# Nanobody substitutions against a bacterial cupin protein

The target is a bacterial cupin domain-containing protein. Its binding site combines a largely hydrophobic patch of strands with nearby loops, one rich in histidine and another carrying two adjacent acidic residues.

Target sequence: MFFYNRHELPSKEVLPGIMLRSVYVKNTMMTFFDIQPGRRIPPHKHPHEQISYLVKGSMNMTVGGETRAMKEGDIAVIPPNVEHSVEVGVEPVFALDAWYPVREDYILDKRQQ

Starting nanobody: EVQLVESGGGLVQAGGSLRLSCAASGSSVSTAAVGWYRQAPGKQRVVVASINQFGILYYSNSVKGRFTISRDNAKNTVYLQMNSLKPEDTAVYYCWLRGIFGPTYWGQGTQVTVSS

Here is the predicted structure of the unmutated complex.
């Protein structure tokens, strides 16, 4: 199946107030995060490359010890194994992320290739 | 601190079976993604199989239908049942554990050698 609508993808609440959807091909993944106000993603890192695009809302993001107030349209690039974290303020956030290689732990729908 | 200890590797003839075990401490296998990667000599470490924190299984195409991943939450242990083994399955097999936003922890690896 080649065509999807993000609202019809399976979703999981991965932490309280943080919803994940994903779609992937062989080596590439895109994720869709909906984050309620006041939520935090604690400092973490992974070997996967990540590009995060803030579609709606605002959040403080820390990457490699550098913190930025992100607004709509802002992009964070996260090299492999660079620590990062997120703090969402008073508005809900919608962000999409691109990944290489596929985050196998973020697969929610086995029907995809 | 999180520790992963693999066991069950060894030498086996083609067509044979092995069962790998990965005992975890310092974190729970029931609340994390867990799985196996393997690394053949001179090659990159590649995914074999995983169970994510939502219970969704993933198998690489090269092992699908032959390998089965499972976990025993009471023993905090992850297993890889490897059937119909082939010489190309020869590798060091690494257990891993990763929280949804946490780092990846790796075991030290266990050697699997499949002879023809």
């Amino acid at each position: 199946m080649f065509f999807y609508n993000r609202h019809e993808l399976p979703s999981k609440e991965v932490l309280p107030g943080i919803m994940l959807r994903s779609v992937y091909v062989k080596n590439t993944m895109m994720t869709f995060f909906d984050i309620q106000p006041g939520r935090r993603i604690p400092p973490h890192k992974h070997p996967h490359e990540q590009i995060s695009y803030l579609v709606k809302g605002s959040m403080n993001m820390t990457v490699g010890g550098e913190t930025r107030a992100m607004k709509e349209g802002d992009i964070a690039v996260i090299p492999p194994n660079v620590e990062h974290s997120v703090e969402v303020g008073v508005e809900p956030v919608f962000a999409l992320d691109a990944w290489y290689p596929v985050r196998e732990d973020y697969i929610l729908d086995k029907r995809q290739q | 601190e999180v520790q992963l200890v693999e066991s069950g590797g060894g030498l086996v003839q083609a067509g044979g079976s092995l069962r790998l075990s990965c005992a975890a401490s310092g974190s729970s296998v029931s609340t994390a993604a867990v799985g196996w990667y393997r690394q053949a000599p001179g090659k990159q470490r590649v995914v074999v199989a995983s169970i994510n924190q939502f219970g969704i299984l993933y198998y690489s195409n090269s092992v699908k239908g032959r390998f089965t991943i499972s976990r025993d939450n009471a023993k905090n242990t992850v297993y890889l049942q490897m059937n119909s083994l082939k010489p190309e399955d020869t590798a060091v097999y690494y257990c891993w554990l990763r929280g949804i936003f946490g780092p990846t922890y790796w075991g030290q690896g266990t050697q699997v050698t499949v002879s023809s």

All structures and binding effects described here are computed, not measured. Numbering runs sequentially along each chain rather than following an antibody scheme. Each mutant is made from the working design, the best nanobody so far, and substitutions always refer to the binder.

## L57F/I100T

What follows from phenylalanine in CDR2 together with threonine in CDR3?

Prediction: The pair is predicted to be harmless but brings no gain, so it is not kept. Leu57 only grazes target Lys110, whereas Phe57 makes a backbone hydrogen bond to target Gln113. The smaller, polar Thr100 loses packing against target Leu15 and Tyr106 but adds a backbone hydrogen bond to target Arg103. These changes may offset one another.

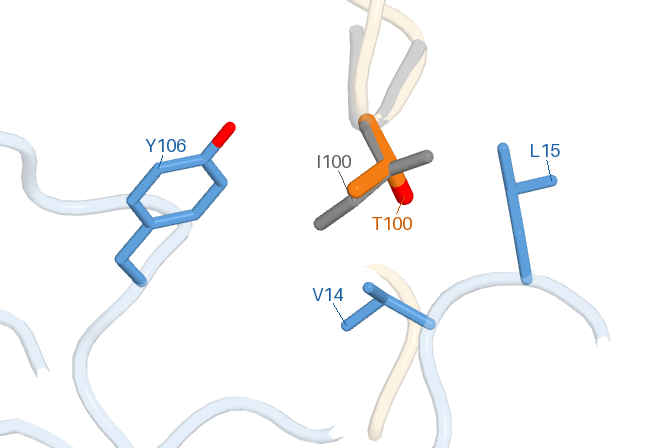
I100T is shown with the old side chain in gray, the new one in orange, and target Val14, Leu15 and Tyr106 in blue. Each close-up shows one of several predicted models, with close polar atoms joined by dashes; the text goes by what most predictions agree on, which may be fewer bonds.

## I56F/T104F

How does the binder fare with a new phenylalanine in both CDR2 and CDR3?

Prediction: This mutant is expected to reduce affinity sharply. Ile56 normally rests against target Ile107, Leu108 and Lys110, while Thr104 skims target Lys45 and Pro47. The mutant has no reliable modelled placement. Either ring might crowd the interface.

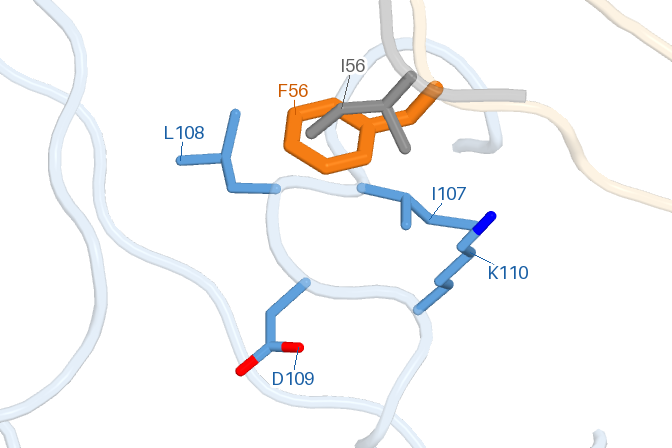
I56F is shown beside target Ile107, Leu108, Asp109 and Lys110.

## G102W

What happens when a CDR3 glycine becomes tryptophan?

Prediction: The substitution is predicted to be very harmful. Gly102 lies lightly against target His44 and Lys45, and with tryptophan no convincing complex emerges. The position probably lacks room for so large a side chain.

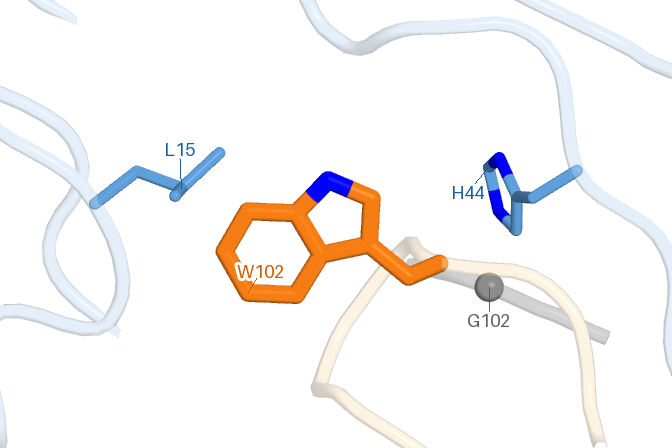
G102W is shown with target Leu15 and His44.

## A33S

Does adding a hydroxyl in CDR1 matter?

Prediction: It is expected to leave affinity about the same, and Ala33 stays. Alanine packs against target Asp105, which serine only brushes. New hydrogen bonds from binder Asn52 and Leu57 to target Glu104 and Gln113, respectively, bring no net advantage.

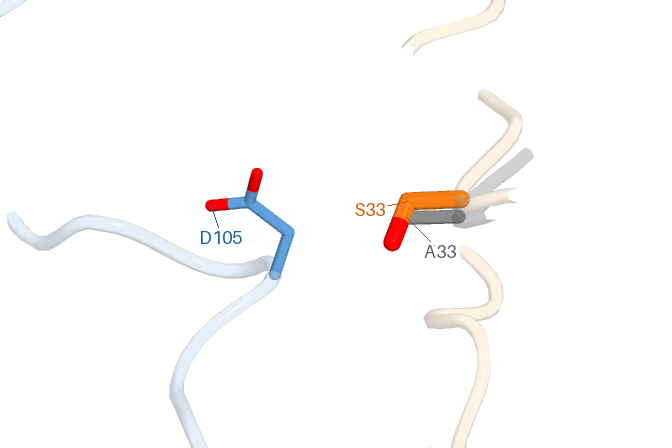
A33S is shown next to target Asp105.

## L57M/R98Q

What is the effect of methionine in CDR2 with glutamine in CDR3?

Prediction: Together they are predicted to impair binding severely, leaving no dependable pose. Leu57 has little contact to lose, but Arg98 forms salt bridges with target Glu104 and Asp105. Losing its charge is a plausible cause, though this mutant does not isolate it.

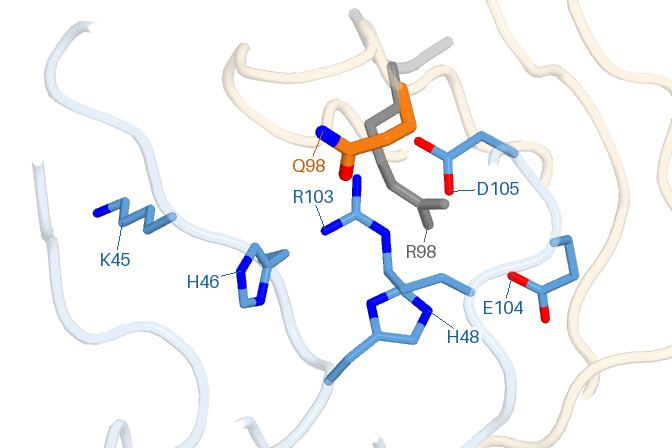
R98Q is shown among target Lys45, His46, His48, Arg103, Glu104 and Asp105.

## L57F

What does this CDR2 phenylalanine do alone?

Prediction: L57F is predicted to be harmless, with no benefit to carry forward. Slight contact with target Lys110 gives way to a backbone hydrogen bond with target Gln113, while binder Arg98 loses its salt bridge to target Glu104. The side chain at position 57 seems to contribute little.

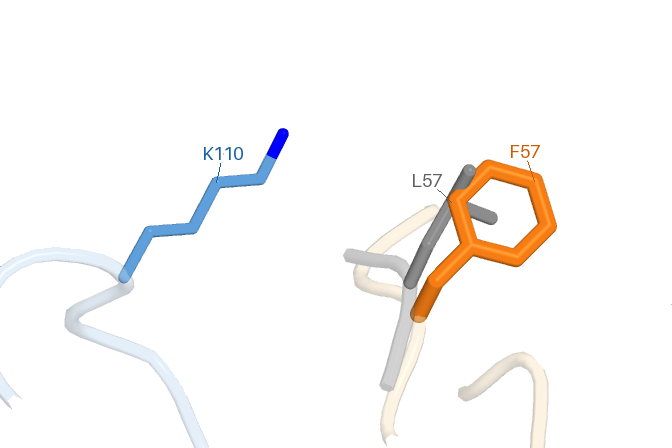
L57F is shown near target Lys110.

## R98T/G102L

How do threonine and leucine perform at these CDR3 positions?

Prediction: A large reduction in affinity is expected, and the binder cannot be placed with confidence. Threonine cannot reproduce the salt bridges from Arg98 to target Glu104 and Asp105, and leucine adds bulk near target His44. Either could be responsible.

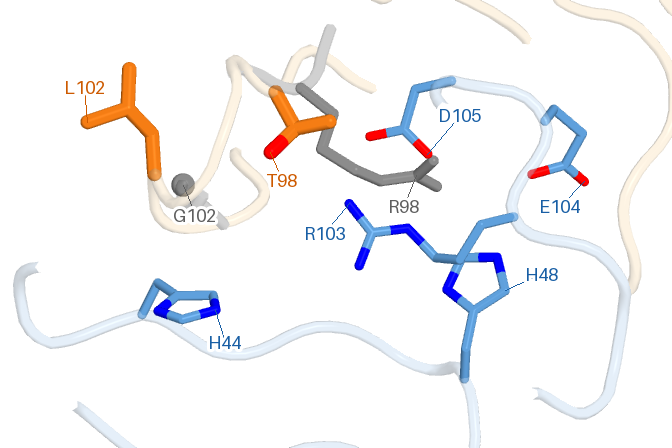
R98T/G102L is shown with target His44, His48, Arg103, Glu104 and Asp105.

## I100L

What comes of exchanging a CDR3 isoleucine for its isomer?

Prediction: The exchange is predicted to impair binding. Leu100 still packs against target Val14 and Tyr106 but loses target Leu15, and binder Phe54 loses target Val14. New hydrogen bonds to target Arg103, Glu104 and Gln113 apparently do not compensate. The earlier Thr100 mutant also loses Leu15 without a net penalty, so that contact alone is unlikely to explain the result.

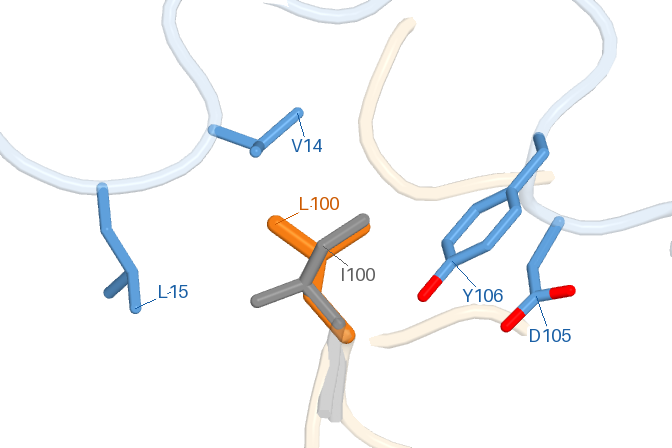
I100L is shown with target Val14, Leu15, Asp105 and Tyr106.

## R98N/T104Q

What if CDR3 receives two amide side chains?

Prediction: The combination is predicted to be highly harmful and yields no trustworthy complex. Thr104 has only marginal contact with target Lys45 and Pro47, so suspicion falls mainly on losing the charge of Arg98 beside the target's acidic pair.

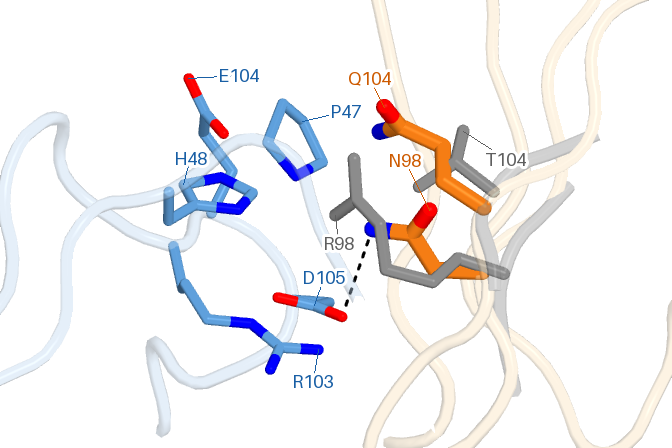
R98N/T104Q is shown with target Pro47, His48, Arg103, Glu104 and Asp105.

## P103N

What happens when a CDR3 proline becomes asparagine?

Prediction: P103N is expected to enhance affinity and joins the working design. Pro103 hardly meets target Lys45, whereas Asn103 hydrogen-bonds to that residue's backbone. An amide can donate a hydrogen bond where proline cannot, which probably explains the gain.

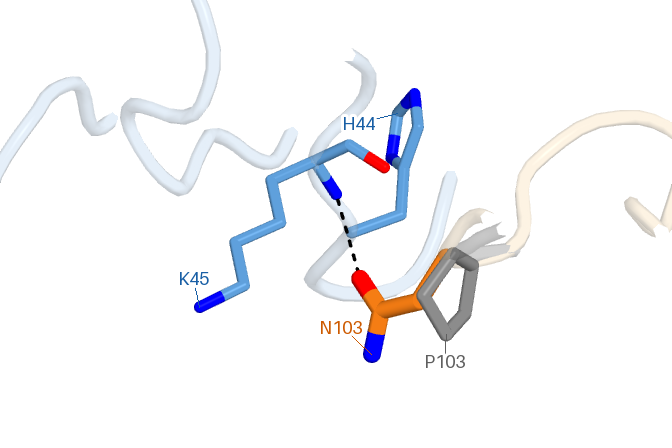
P103N is shown beside target His44 and Lys45.

## I100L/N103Q

How does the new working design respond to two conservative CDR3 substitutions?

Prediction: They are predicted to impair binding greatly, and the pose becomes uncertain. Ile100 normally packs against target Val14, Leu15 and Tyr106, and leucine there is already unfavorable alone. Glutamine, one carbon longer than Asn103, may also misplace the amide that bonds to target Lys45.

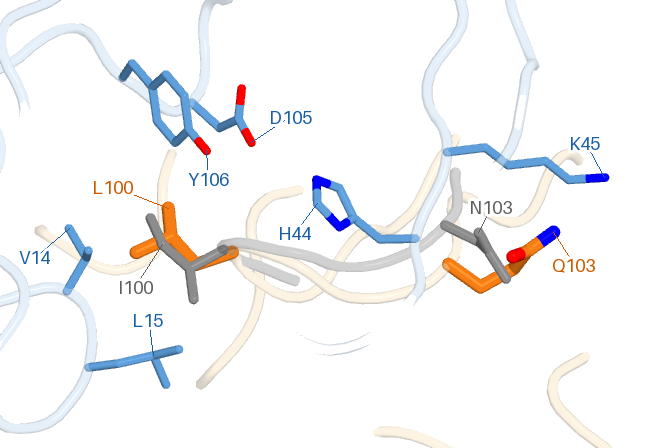
I100L/N103Q is shown with target Val14, Leu15, His44, Lys45, Asp105 and Tyr106.

## G99D/G102T

What results from giving two CDR3 glycines side chains?

Prediction: The pair is expected to reduce affinity steeply, with no reliable bound arrangement. Gly99 grazes target Arg103 and Asp105, and an aspartate might be repelled by the latter. Branched threonine might crowd target His44 and Lys45.

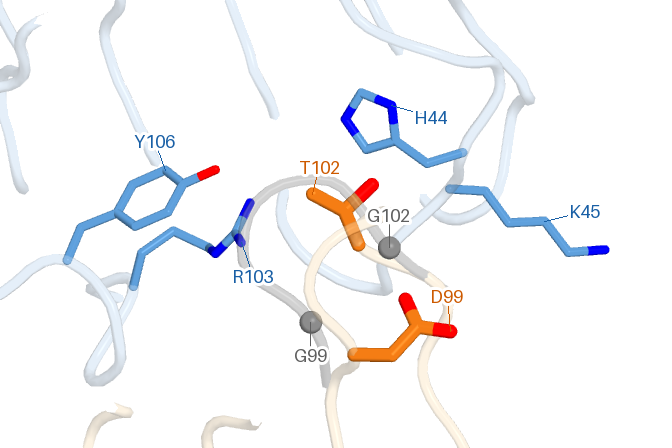
G99D/G102T is overlaid on the earlier design's pose, with target His44, Lys45, Arg103 and Tyr106.

## N52S/F101R

How do serine in CDR2 and arginine in CDR3 affect the binder?

Prediction: This mutant is predicted to be very harmful and has no credible pose. Phe101 normally nestles among target Val14, Leu15, Ile18, Phe33, Ile41 and His44, a mostly nonpolar pocket that probably disfavors a charge. Serine may also be too short to keep the hydrogen bonds from Asn52 to the backbone of target Asp105 and Ile107.

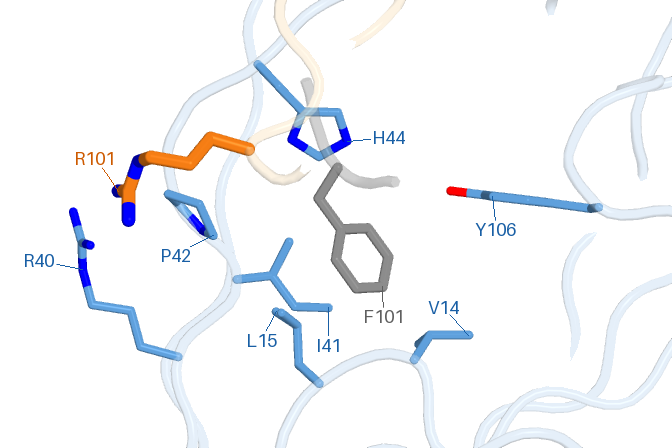
F101R is overlaid on the earlier design's pose, with target Val14, Leu15, Arg40, Ile41, Pro42, His44 and Tyr106.

## S50A/G102A

What does placing alanine in both CDR2 and CDR3 do?

Prediction: The pair is predicted to improve binding, and both enter the working design. Ala50 packs against target Glu104, which Ser50 only skims. Ala102, like glycine, just brushes target His44 and Lys45, so a methyl group apparently fits.

Elsewhere, binder Asn52 moves a hydrogen bond from the backbone of target Asp105 to that of Glu104. Binder Tyr37 loses packing against target Glu104, and binder Ile100 loses its backbone bond to target Tyr106. Neither alanine can be credited alone.

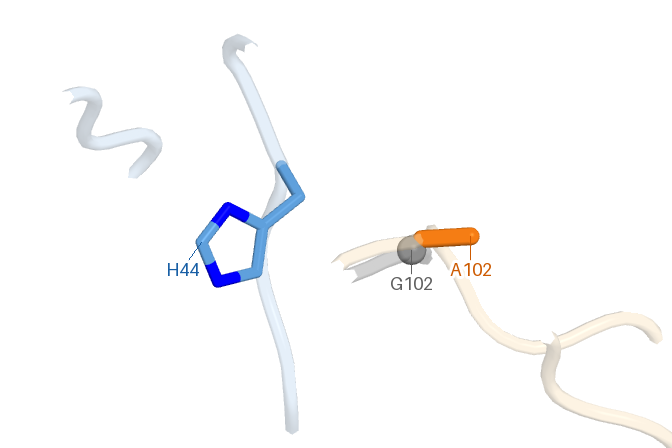
G102A is shown next to target His44.

## A33G/F101L

What follows from smaller residues in CDR1 and CDR3?

Prediction: These are expected to reduce affinity substantially. Gly33 gives up alanine's contact with target Asp105. Leu101 keeps target Leu15 and Ile41 but loses Val14, Ile18, Phe33, Pro42 and His44, suggesting that it underfills the pocket. Added packing by binder Tyr37 and Trp106, against target Glu104 and Pro47 respectively, does not rescue the mutant.

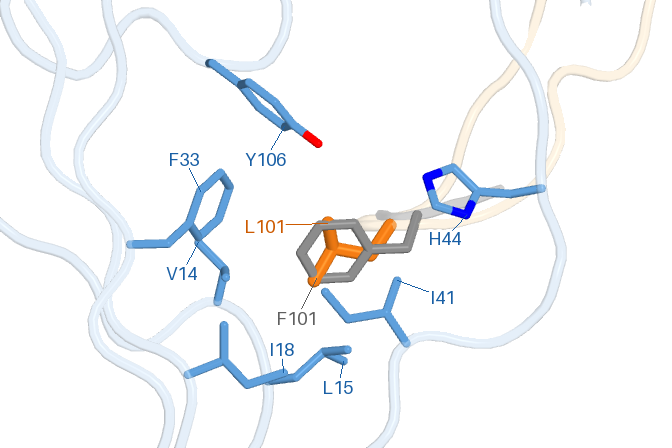
F101L is shown among target Val14, Leu15, Ile18, Phe33, Ile41, His44 and Tyr106.

## N52K/R98H

How does lysine in CDR2 combine with histidine in CDR3?

Prediction: Severely impaired binding is predicted, with no well-defined complex. Lysine is probably too long to mimic the bonds from Asn52 to the backbone of target Glu104 and Ile107. Histidine, short and mostly neutral, seems a poor stand-in for Arg98 beside the target's acidic pair.

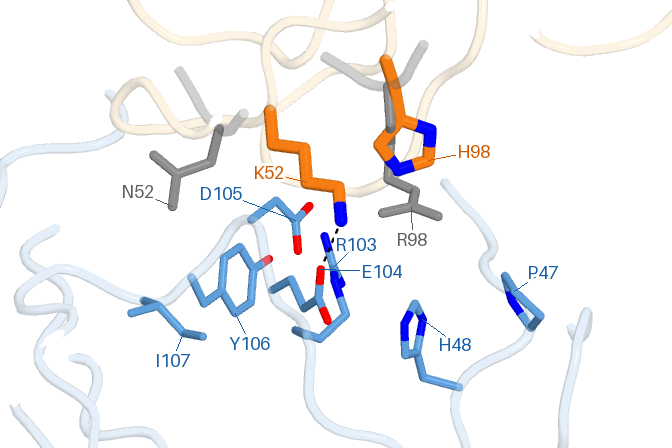
N52K/R98H is shown with target Pro47, His48 and Arg103 through Ile107.

## A33S/G99R

What if the CDR1 serine is paired with a new CDR3 arginine?

Prediction: This combination is predicted to be helpful and becomes the working design. Ser33 packs against target Asp105 as alanine does, and neither Gly99 nor Arg99 holds a lasting contact, so the contacts do not explain the gain. Longer-range attraction to the acidic loop is possible, but G99R is not tested alone, and the neutral A33S result comes from a different background.

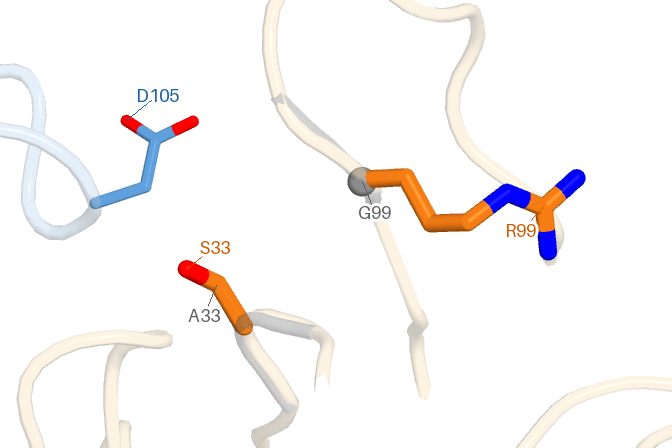
A33S/G99R is shown with target Asp105.

## Y58L/R98F

What is the effect of leucine in CDR2 with phenylalanine in CDR3?

Prediction: The mutant is predicted to impair binding heavily. Leu58 retains tyrosine's packing against target Glu104 and Ile107. Phe98 packs against target His48 and Asp105 but cannot keep arginine's salt bridge to the latter. Binder Phe54 and Ile100 also lose target Val14 and Leu15, respectively. Packing may be no replacement for the charge, although Y58L could share the blame.

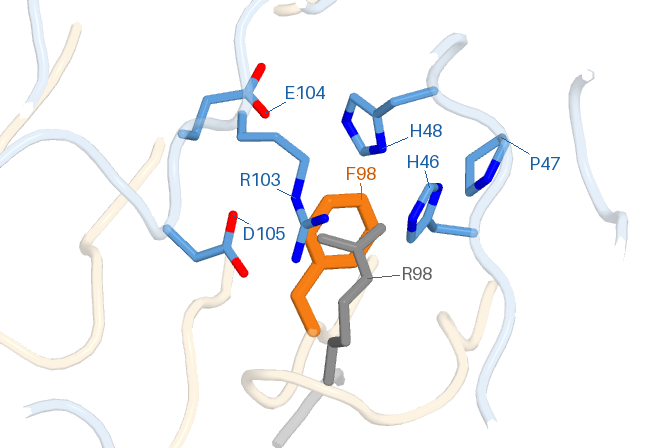
R98F is shown with target His46, Pro47, His48, Arg103, Glu104 and Asp105.

## The final design and what the target wants

The best design carries A33S/S50A/G99R/G102A/P103N, a set expected to enhance affinity greatly over the start.

Final nanobody: EVQLVESGGGLVQAGGSLRLSCAASGSSVSTASVGWYRQAPGKQRVVVAAINQFGILYYSNSVKGRFTISRDNAKNTVYLQMNSLKPEDTAVYYCWLRRIFANTYWGQGTQVTVSS

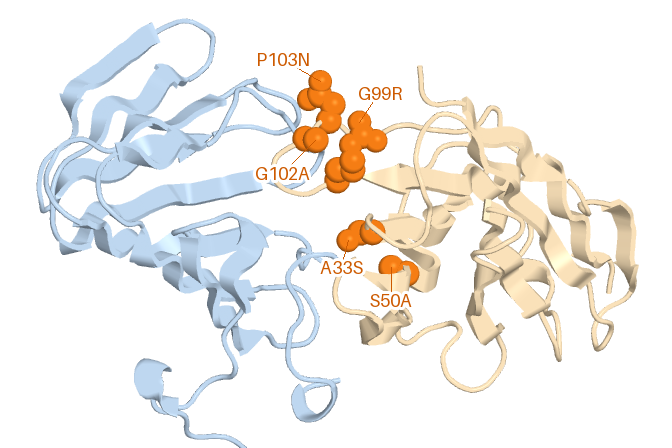
The whole final complex shows the target in pale blue, the binder in pale orange, and side chains that differ from the start as orange spheres.

On the target's hydrophobic strands, the predictions favor an aromatic binder Phe101 filling the pocket, supported by nonpolar Ile100 and Phe54. At the acidic loop, they favor a positive binder Arg98 paired with target Asp105, and the amide of binder Asn52 bonding to the backbone. Binder Tyr37, Ile56, Tyr58 and Trp96 complete the contacts along this stretch.

Around that core, the predictions favor small residues at binder positions 33, 50 and 102, and asparagine at 103 to reach the backbone of target Lys45. Binder Arg99 is favored in company with Ser33. They argue against leucine at binder position 100 and bulk at 102. Every mutant replacing binder Asn52, Ile56, Arg98 or Phe101 is predicted to bind far more weakly, though each also carries a second substitution.